# A nanobody against a DUF4115 domain

The surface covered by this nanobody is a stretch of β-strands and neighbouring loops on a DUF4115 domain-containing protein from Chromobacteriaceae. It mixes aromatic side chains with lysines and small polar residues. All structures and binding effects described here were computed, not measured.

Target: MADAASGHIQLNAQQAAWISVIDATGKKLQYGTLEAGSSKELTGTPPFQLKIGNAAQVQLSFNGQPVALTDKIRGTTAKIELK

Starting nanobody: QVQLQESGGGLVQPGGSLRLSCAASGSSIIFDVWGWYRQAPGKQREQVATIFEDGDAEYADSVKGRFTISRDNAKNTVYLQMNSLKPEDTAVYYCNAVSFGGSDDYLGSWGQGTQVTVSS

The two are predicted to dock like this:
């Protein structure tokens, strides 16, 4: 079993948002809509590739640290890699 | 109320090609994310290809290099070009369309599916 550092992702959706989170092994940790008012915690192998629809309504934390999405938003969607 | 209709499925020999289409009706909204999913008998539905509003696409590893997703916003339609088809591609293919507007009309609409059968 690989002992590479795991990454922990927290997502909080204020409104419904479509979210893709794929880890380094290609596993889809999240792939679909989070409902308004819901949250999700994910654990996987960094780096992670994230695409977040309705990103202004989503709060993202990585390993306990808030990640700003506002400068990553193009249209309504943010794309970000977490390492 | 959004309705999605898939078409283009059929029976094809291994190595063959098919082009699937999915058209949306009942909505004036341009969708943000389109997807193709498939479900073979006795298996869970799996993602095949996804296309975003900026044209970026994601594929399942099993279809990379063989399948291409594209969209035509003027026709409110998504396509899946399937080349080099294999027996393991046999499944019912579903399209899905999502809008980020928060309305029930925009979230999680699914089509009825179209059968693709690849047999030697």
């Amino acid at each position: 079993m690989a002992d590479a550092a795991s990454g922990h992702i927290q997502l909080n959706a204020q409104q419904a948002a479509w979210i893709s989170v794929i880890d380094a092994t290609g596993k889809k940790l999240q792939y679909g809509t989070l409902e308004a008012g819901s949250s999700k915690e994910l654990t996987g192998t960094p780096p992670f590739q994230l695409k977040i629809g309705n990103a202004a309504q989503v709060q993202l934390s990585f390993n306990g640290q808030p990640v700003a999405l506002t400068d990553k938003i193009r249209g309504t969607t943010a794309k970000i890699e977490l390492k | 109320q959004v309705q999605l209709q898939e078409s283009g499925g059929g029976l094809v020999q291994p190595g063959g090609s098919l082009r699937l289409s999915c058209a949306a009706s009942g909505s004036s909204i341009i969708f943000d994310v389109w997807g193709w999913y498939r479900q073979a008998p006795g298996k869970q539905r799996e993602q095949v290809a996804t296309i975003f509003e900026d044209g970026d696409a994601e594929y399942a590893d099993s279809v990379k290099g063989r399948f291409t997703i594209s969209r035509d916003n003027a026709k409110n339609t998504v396509y899946l070009q399937m080349n080099s088809l294999k027996p393991e591609d046999t499944a019912v293919y579903y399209c899905n369309a999502v809008s980020f507007g928060g309305s029930d009309d925009y979230l999680g609409s699914w089509g009825q599916g179209t059968q693709v059968t690849v047999s030697s």

Residues are numbered sequentially along each chain, without an antibody numbering scheme. Each round mutated the incumbent, the best design up to that point. The starting nanobody could not be placed on the target with confidence.

## Across the three CDRs

Round 1 tried T50S/V98A, in CDR2 and CDR3, and predicted binding dropped. Both mutations trimmed a side chain, but neither design had a reliable pose, so contacts offered no explanation.

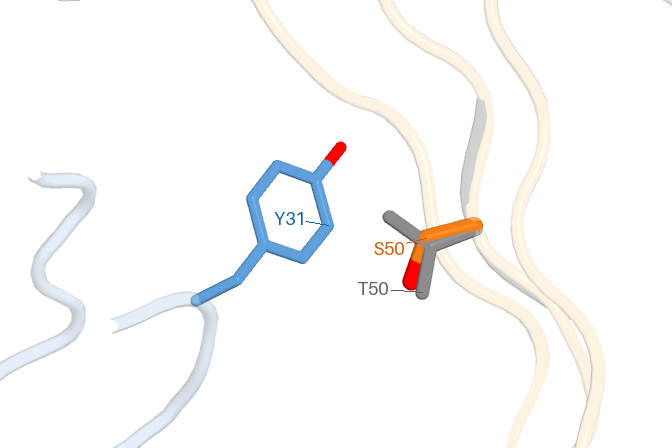
T50S near target Y31, with the old binder laid onto the new pose; close-ups show old side chains in gray, new ones in orange and target residues in blue. In every panel, a dashed line is a polar contact in that particular model; a bond that most other predictions lack is treated as absent in the text.

After D32R/D54T/F100R in round 2, the binder showed a computed loss in affinity. These mutations, one per CDR, made it considerably more positive. Its placement remained uncertain, and the starting design stayed.

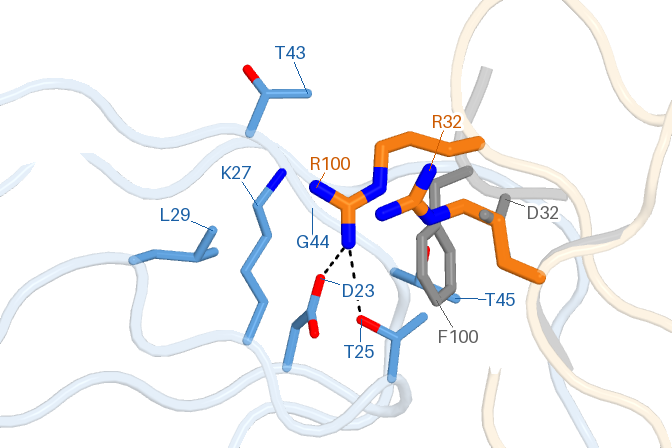
F100R and D32R near target D23, K27 and L29, with the old binder laid onto the new pose.

In round 3, F52W/E58D in CDR2 boosted predicted binding. A credible pose emerged, with binder W52 resting against target W18, K51 and T77. Binder D58 formed a salt bridge with target K51, and both touched and hydrogen-bonded to target Y31. An aromatic ring beside an acid plausibly suited this mixed surface, although the two contributions could not be separated. Both were carried forward.

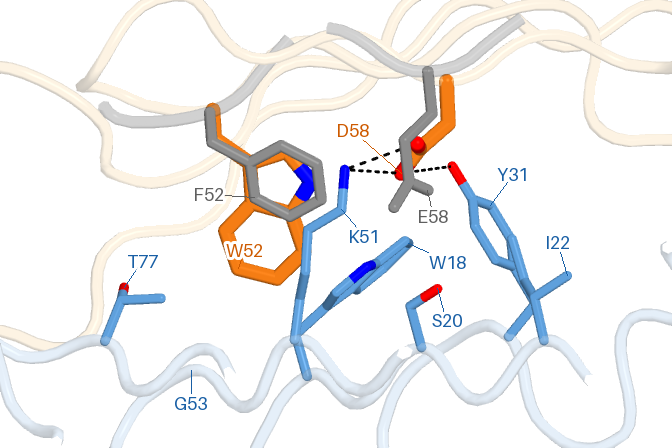
E58D and F52W with target W18, Y31, K51 and T77.

The complex bearing W52Y/D58A, in round 4, was modelled as looser than the incumbent's. Tyrosine offered a smaller ring to target W18, and alanine could make neither the salt bridge nor the side-chain hydrogen bond. The pose became unreliable, and either mutation could have been responsible.

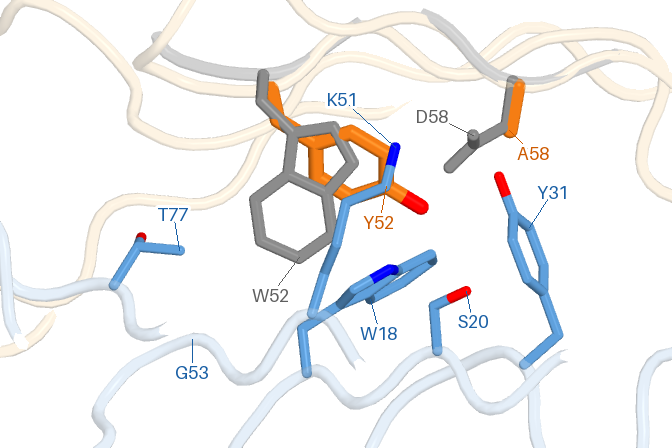
W52Y and D58A laid onto the earlier pose, near target W18, Y31 and K51.

Round 5 evaluated T50E/L107S, and the predicted effect was unfavorable. Binder T50 had lain against target Y31 and hydrogen-bonded to it, whereas L107 in CDR3 had no persistent contact. The variant had no dependable pose. A long, charged glutamate may have fitted poorly beside Y31, but L107S could also have disturbed its loop.

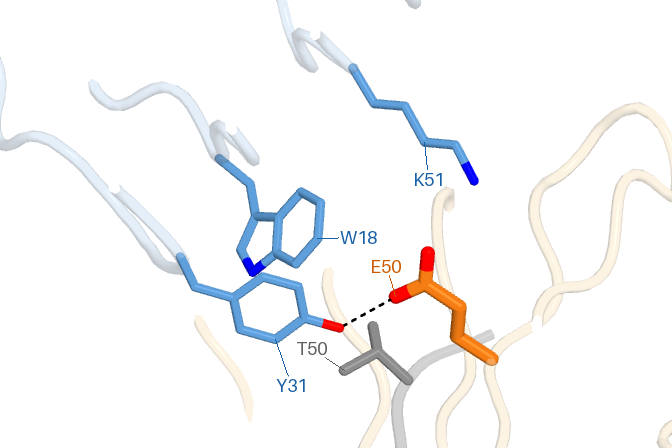
T50E with target W18, Y31 and K51.

The G108S variant of round 6 was expected to bind more strongly and became the incumbent. Neither residue at this CDR3 position held a contact with the target, but binder Y106 now reached target A17. Replacing a flexible glycine may have steadied the loop.

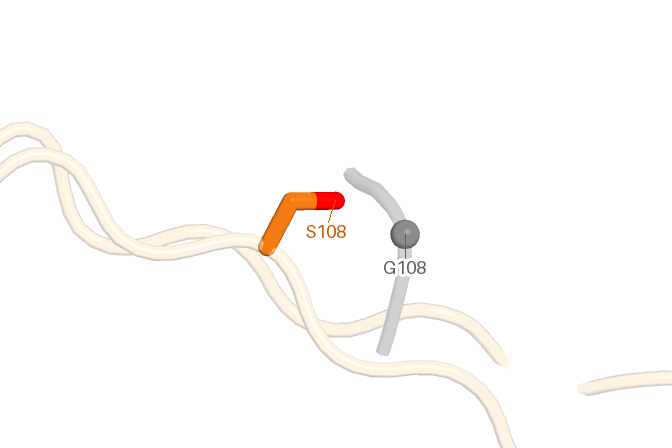
G108S, with the old binder laid onto the new pose and no target residue close enough to draw.

With D32N/W52F/A57T in round 7, predicted binding rose, and all three were kept. Binder residue 32 only grazed target T76 before and after, and residue 57 stayed out of steady contact. The restored F52 still met target W18 and K51 but not T77, while binder D58 gained a salt bridge to target K28. Tryptophan was thus dispensable here, though no single mutation could be credited.

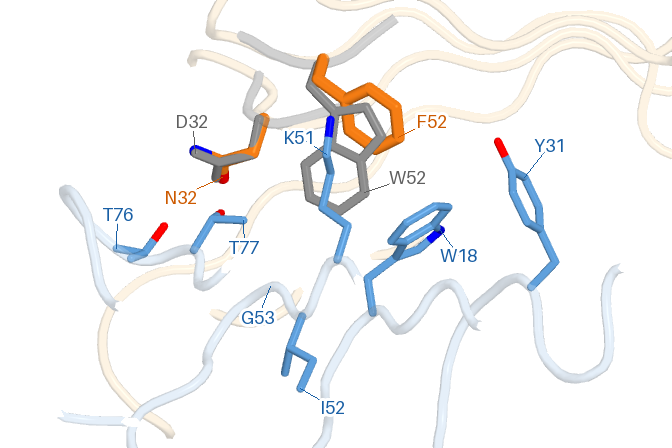
W52F and D32N with target W18, K51, T76 and T77.

## CDR3 around target W18

After F100R in round 8, the binder showed a large predicted loss in affinity. Binder F100 had nestled against target W18 and G53 and the loop residues N54 and T76. With arginine, no trustworthy pose remained. The site probably favored a neutral ring over a flexible cation, especially with target lysines nearby.

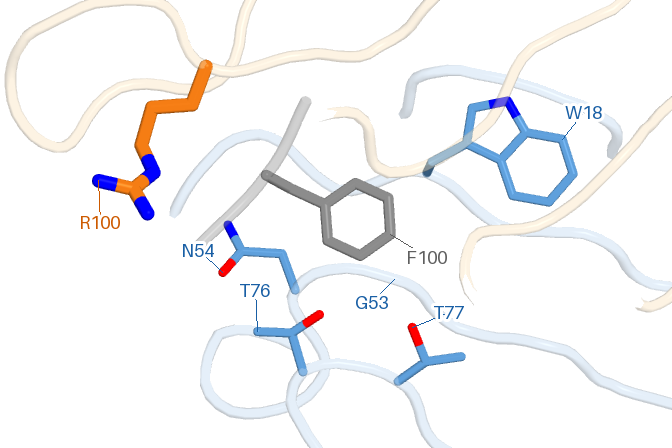
F100R laid onto the earlier pose, near target W18, G53, N54 and T76.

In round 9, V98I reduced computed binding. Valine and isoleucine both touched target W18, so the contacts did not explain the loss. There may have been little room for an extra carbon.

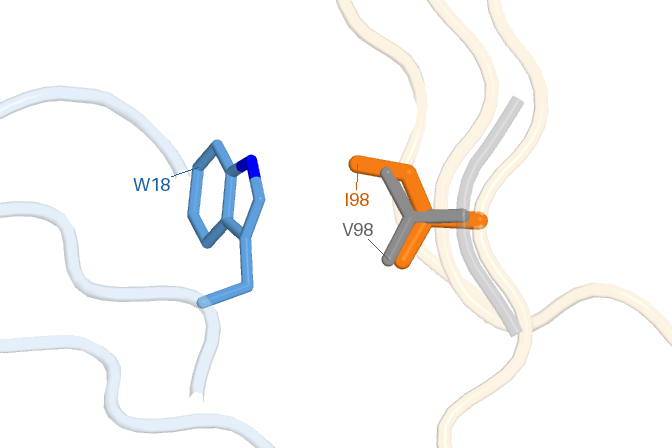
V98I beside target W18.

## The polar and aromatic contacts of CDR2 and CDR3

The complex bearing D56T, in round 10, was predicted to be far looser. Binder D56 in CDR2 had formed salt bridges with target K51 and K79. Neutral threonine could replace neither, and the pose became uncertain, suggesting that this charge helped anchor the binder.

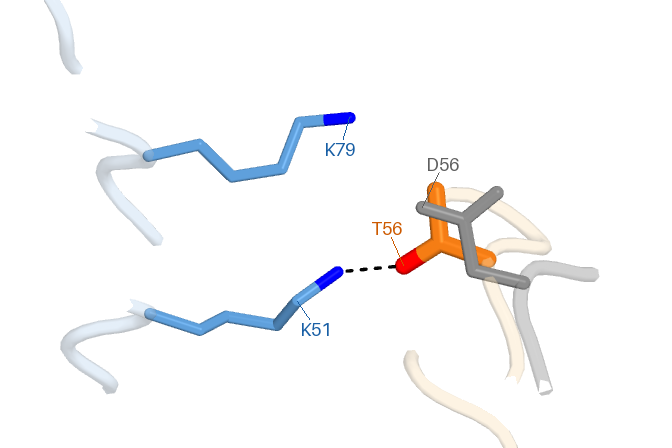
D56T with target K51 and K79.

Round 11 evaluated D58S/S103D/Y106N, and the computed verdict was strongly unfavorable. Binder D58 had engaged target K28 and Y31, while S103 only brushed target Q15 and N54. Binder Y106 had covered target A16, A17 and T33, with a hydrogen bond to T33. The variant could not be placed reliably. Losing an acid and a ring together was a plausible cause, but their shares were unresolved.

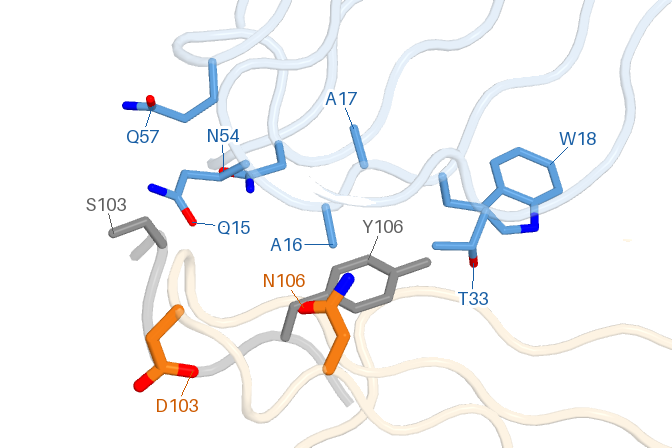
Y106N and S103D with target Q15, A16, A17, T33 and N54.

The F52E/D56Y variant of round 12 was expected to bind much more weakly. Binder E52 hydrogen-bonded to target Y31 in place of the ring's contacts with W18 and K51. Binder Y56 leaned on Y31 and hydrogen-bonded to target K28, giving up the bridges to K51 and K79. The pose shifted: binder Q47 and D58 lost their hydrogen bonds to Y31, and Y106 replaced F100 against target N54. Ring and acid apparently could not trade places.

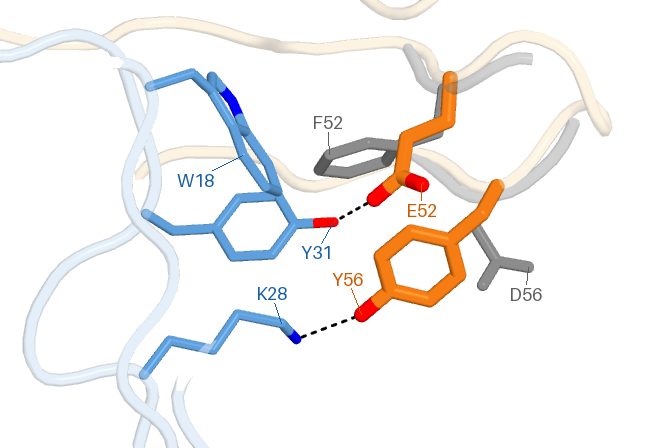
F52E and D56Y near target W18, K28 and Y31, with the old binder laid onto the new pose.

With D54S in round 13, predicted binding dropped sharply. Binder D54 had paired with target K79, whereas serine found no lasting partner. Binder F100 also lost touch with target T76, so the salt bridge may have helped seat more than CDR2.

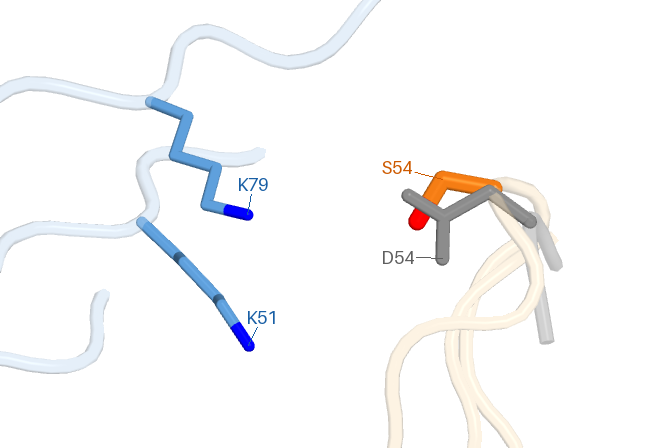
D54S with target K51 and K79.

## The patch at target Y31 and the loop at T76

After D58F in round 14, the binder showed a large computed loss in affinity. Phenylalanine lay against target I22, K28 and Y31, but the salt bridge to K28 and the hydrogen bond to Y31 were gone. Added nonpolar contact apparently could not pay for them.

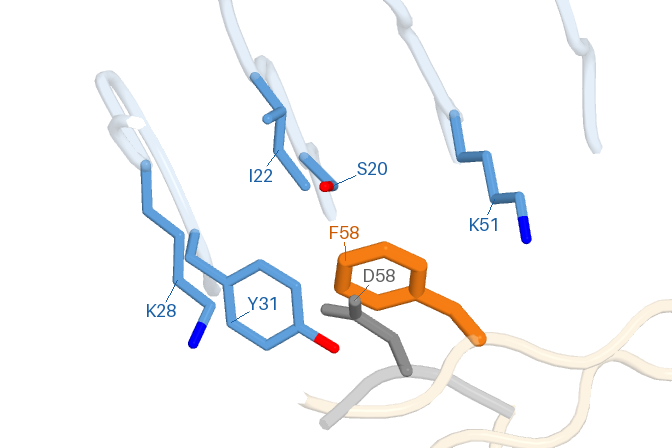
D58F with target I22, K28, Y31 and K51.

In round 15, D58L greatly reduced predicted binding. Leucine touched the same three target residues and forfeited the same polar bonds, and a new bridge from binder D54 to target K51 did not compensate. This pointed to the missing carboxylate more than to the shape of its replacement.

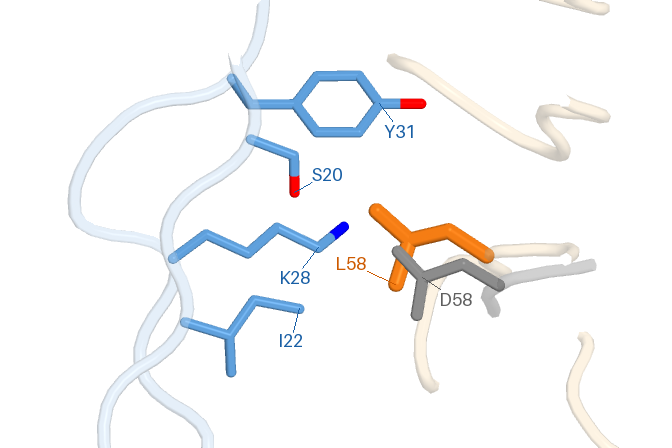
D58L with target S20, I22, K28 and Y31.

The complex bearing S99Y/G102L in CDR3, in round 16, was modelled as tighter, and both mutations were retained. Binder G102 had only skimmed target N54, whereas L102 settled against target T76. Position 99 had no steady contact as serine or tyrosine. Leucine's added nonpolar contact was a reasonable explanation, but Y99 might have helped shape the loop.

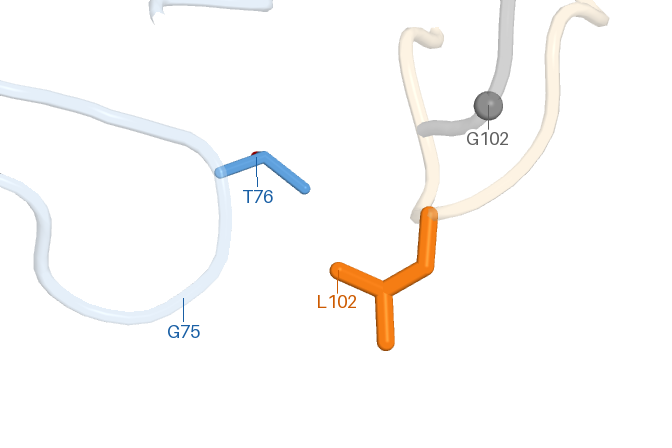
G102L with target G75 and T76.

Round 17 evaluated D58L on this new incumbent, and the prediction was strongly unfavorable. Leucine met target I22 and Y31 but lost aspartate's bonds to K28 and Y31. Binder Y37 reached Y31, binder E53 hydrogen-bonded to target T77, and binder D54 switched from target K79 to K51. These rearrangements seemingly did not make up for the acid.

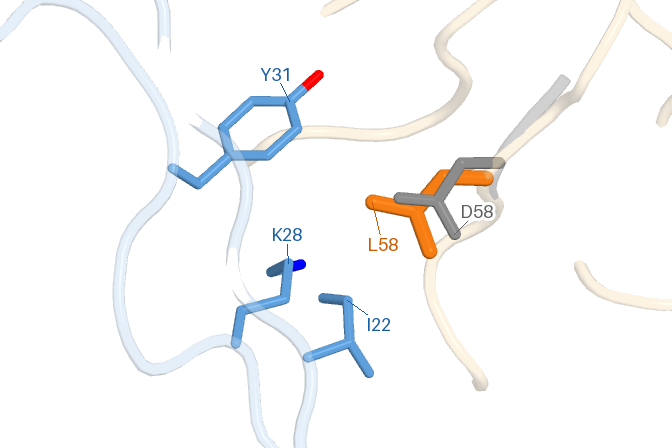
D58L with target I22, K28 and Y31.

## What the target wants from a binder

The best design was that of round 16, carrying D32N/A57T/E58D/S99Y/G102L/G108S. It was predicted to bind far better than the start, with moderate confidence in its interface.

Final nanobody: QVQLQESGGGLVQPGGSLRLSCAASGSSIIFNVWGWYRQAPGKQREQVATIFEDGDTDYADSVKGRFTISRDNAKNTVYLQMNSLKPEDTAVYYCNAVYFGLSDDYLSSWGQGTQVTVSS

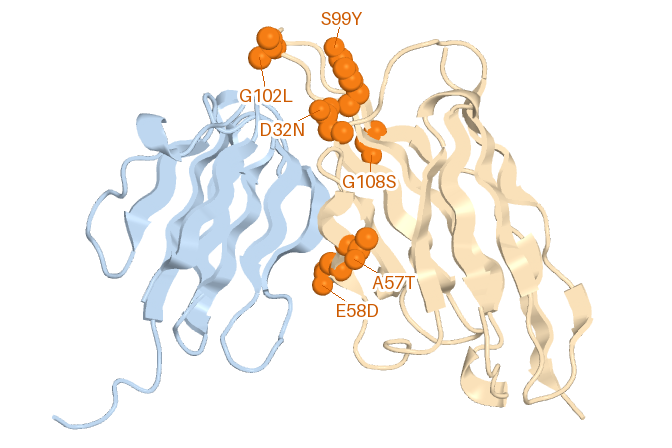
The final complex, with the target in pale blue, the binder in pale orange and side chains that differ from the start as orange spheres.

The predictions favored three CDR2 aspartates facing target lysines: binder D54 with K79, D56 with K51, and D58 with K28. D58 also hydrogen-bonded to target Y31, as did binder T50 and framework Q47.

Around target W18, they favored nonpolar side chains, with rings at binder 52 and 100 and compact valine at 98, alongside V33. F100 also made a backbone hydrogen bond to target T76, where L102 added contact. Binder Y106 covered target A16, A17 and T33, though its role was never tested alone. Away from the contacts, serine was preferred to glycine at 108.

The changes to avoid, by these predictions, were neutralizing any of the three aspartates, putting arginine at 100, enlarging V98 to isoleucine, and exchanging the ring and acid at 52 and 56. At position 58 in particular, extra hydrophobic contact was no substitute for a salt bridge and a hydrogen bond.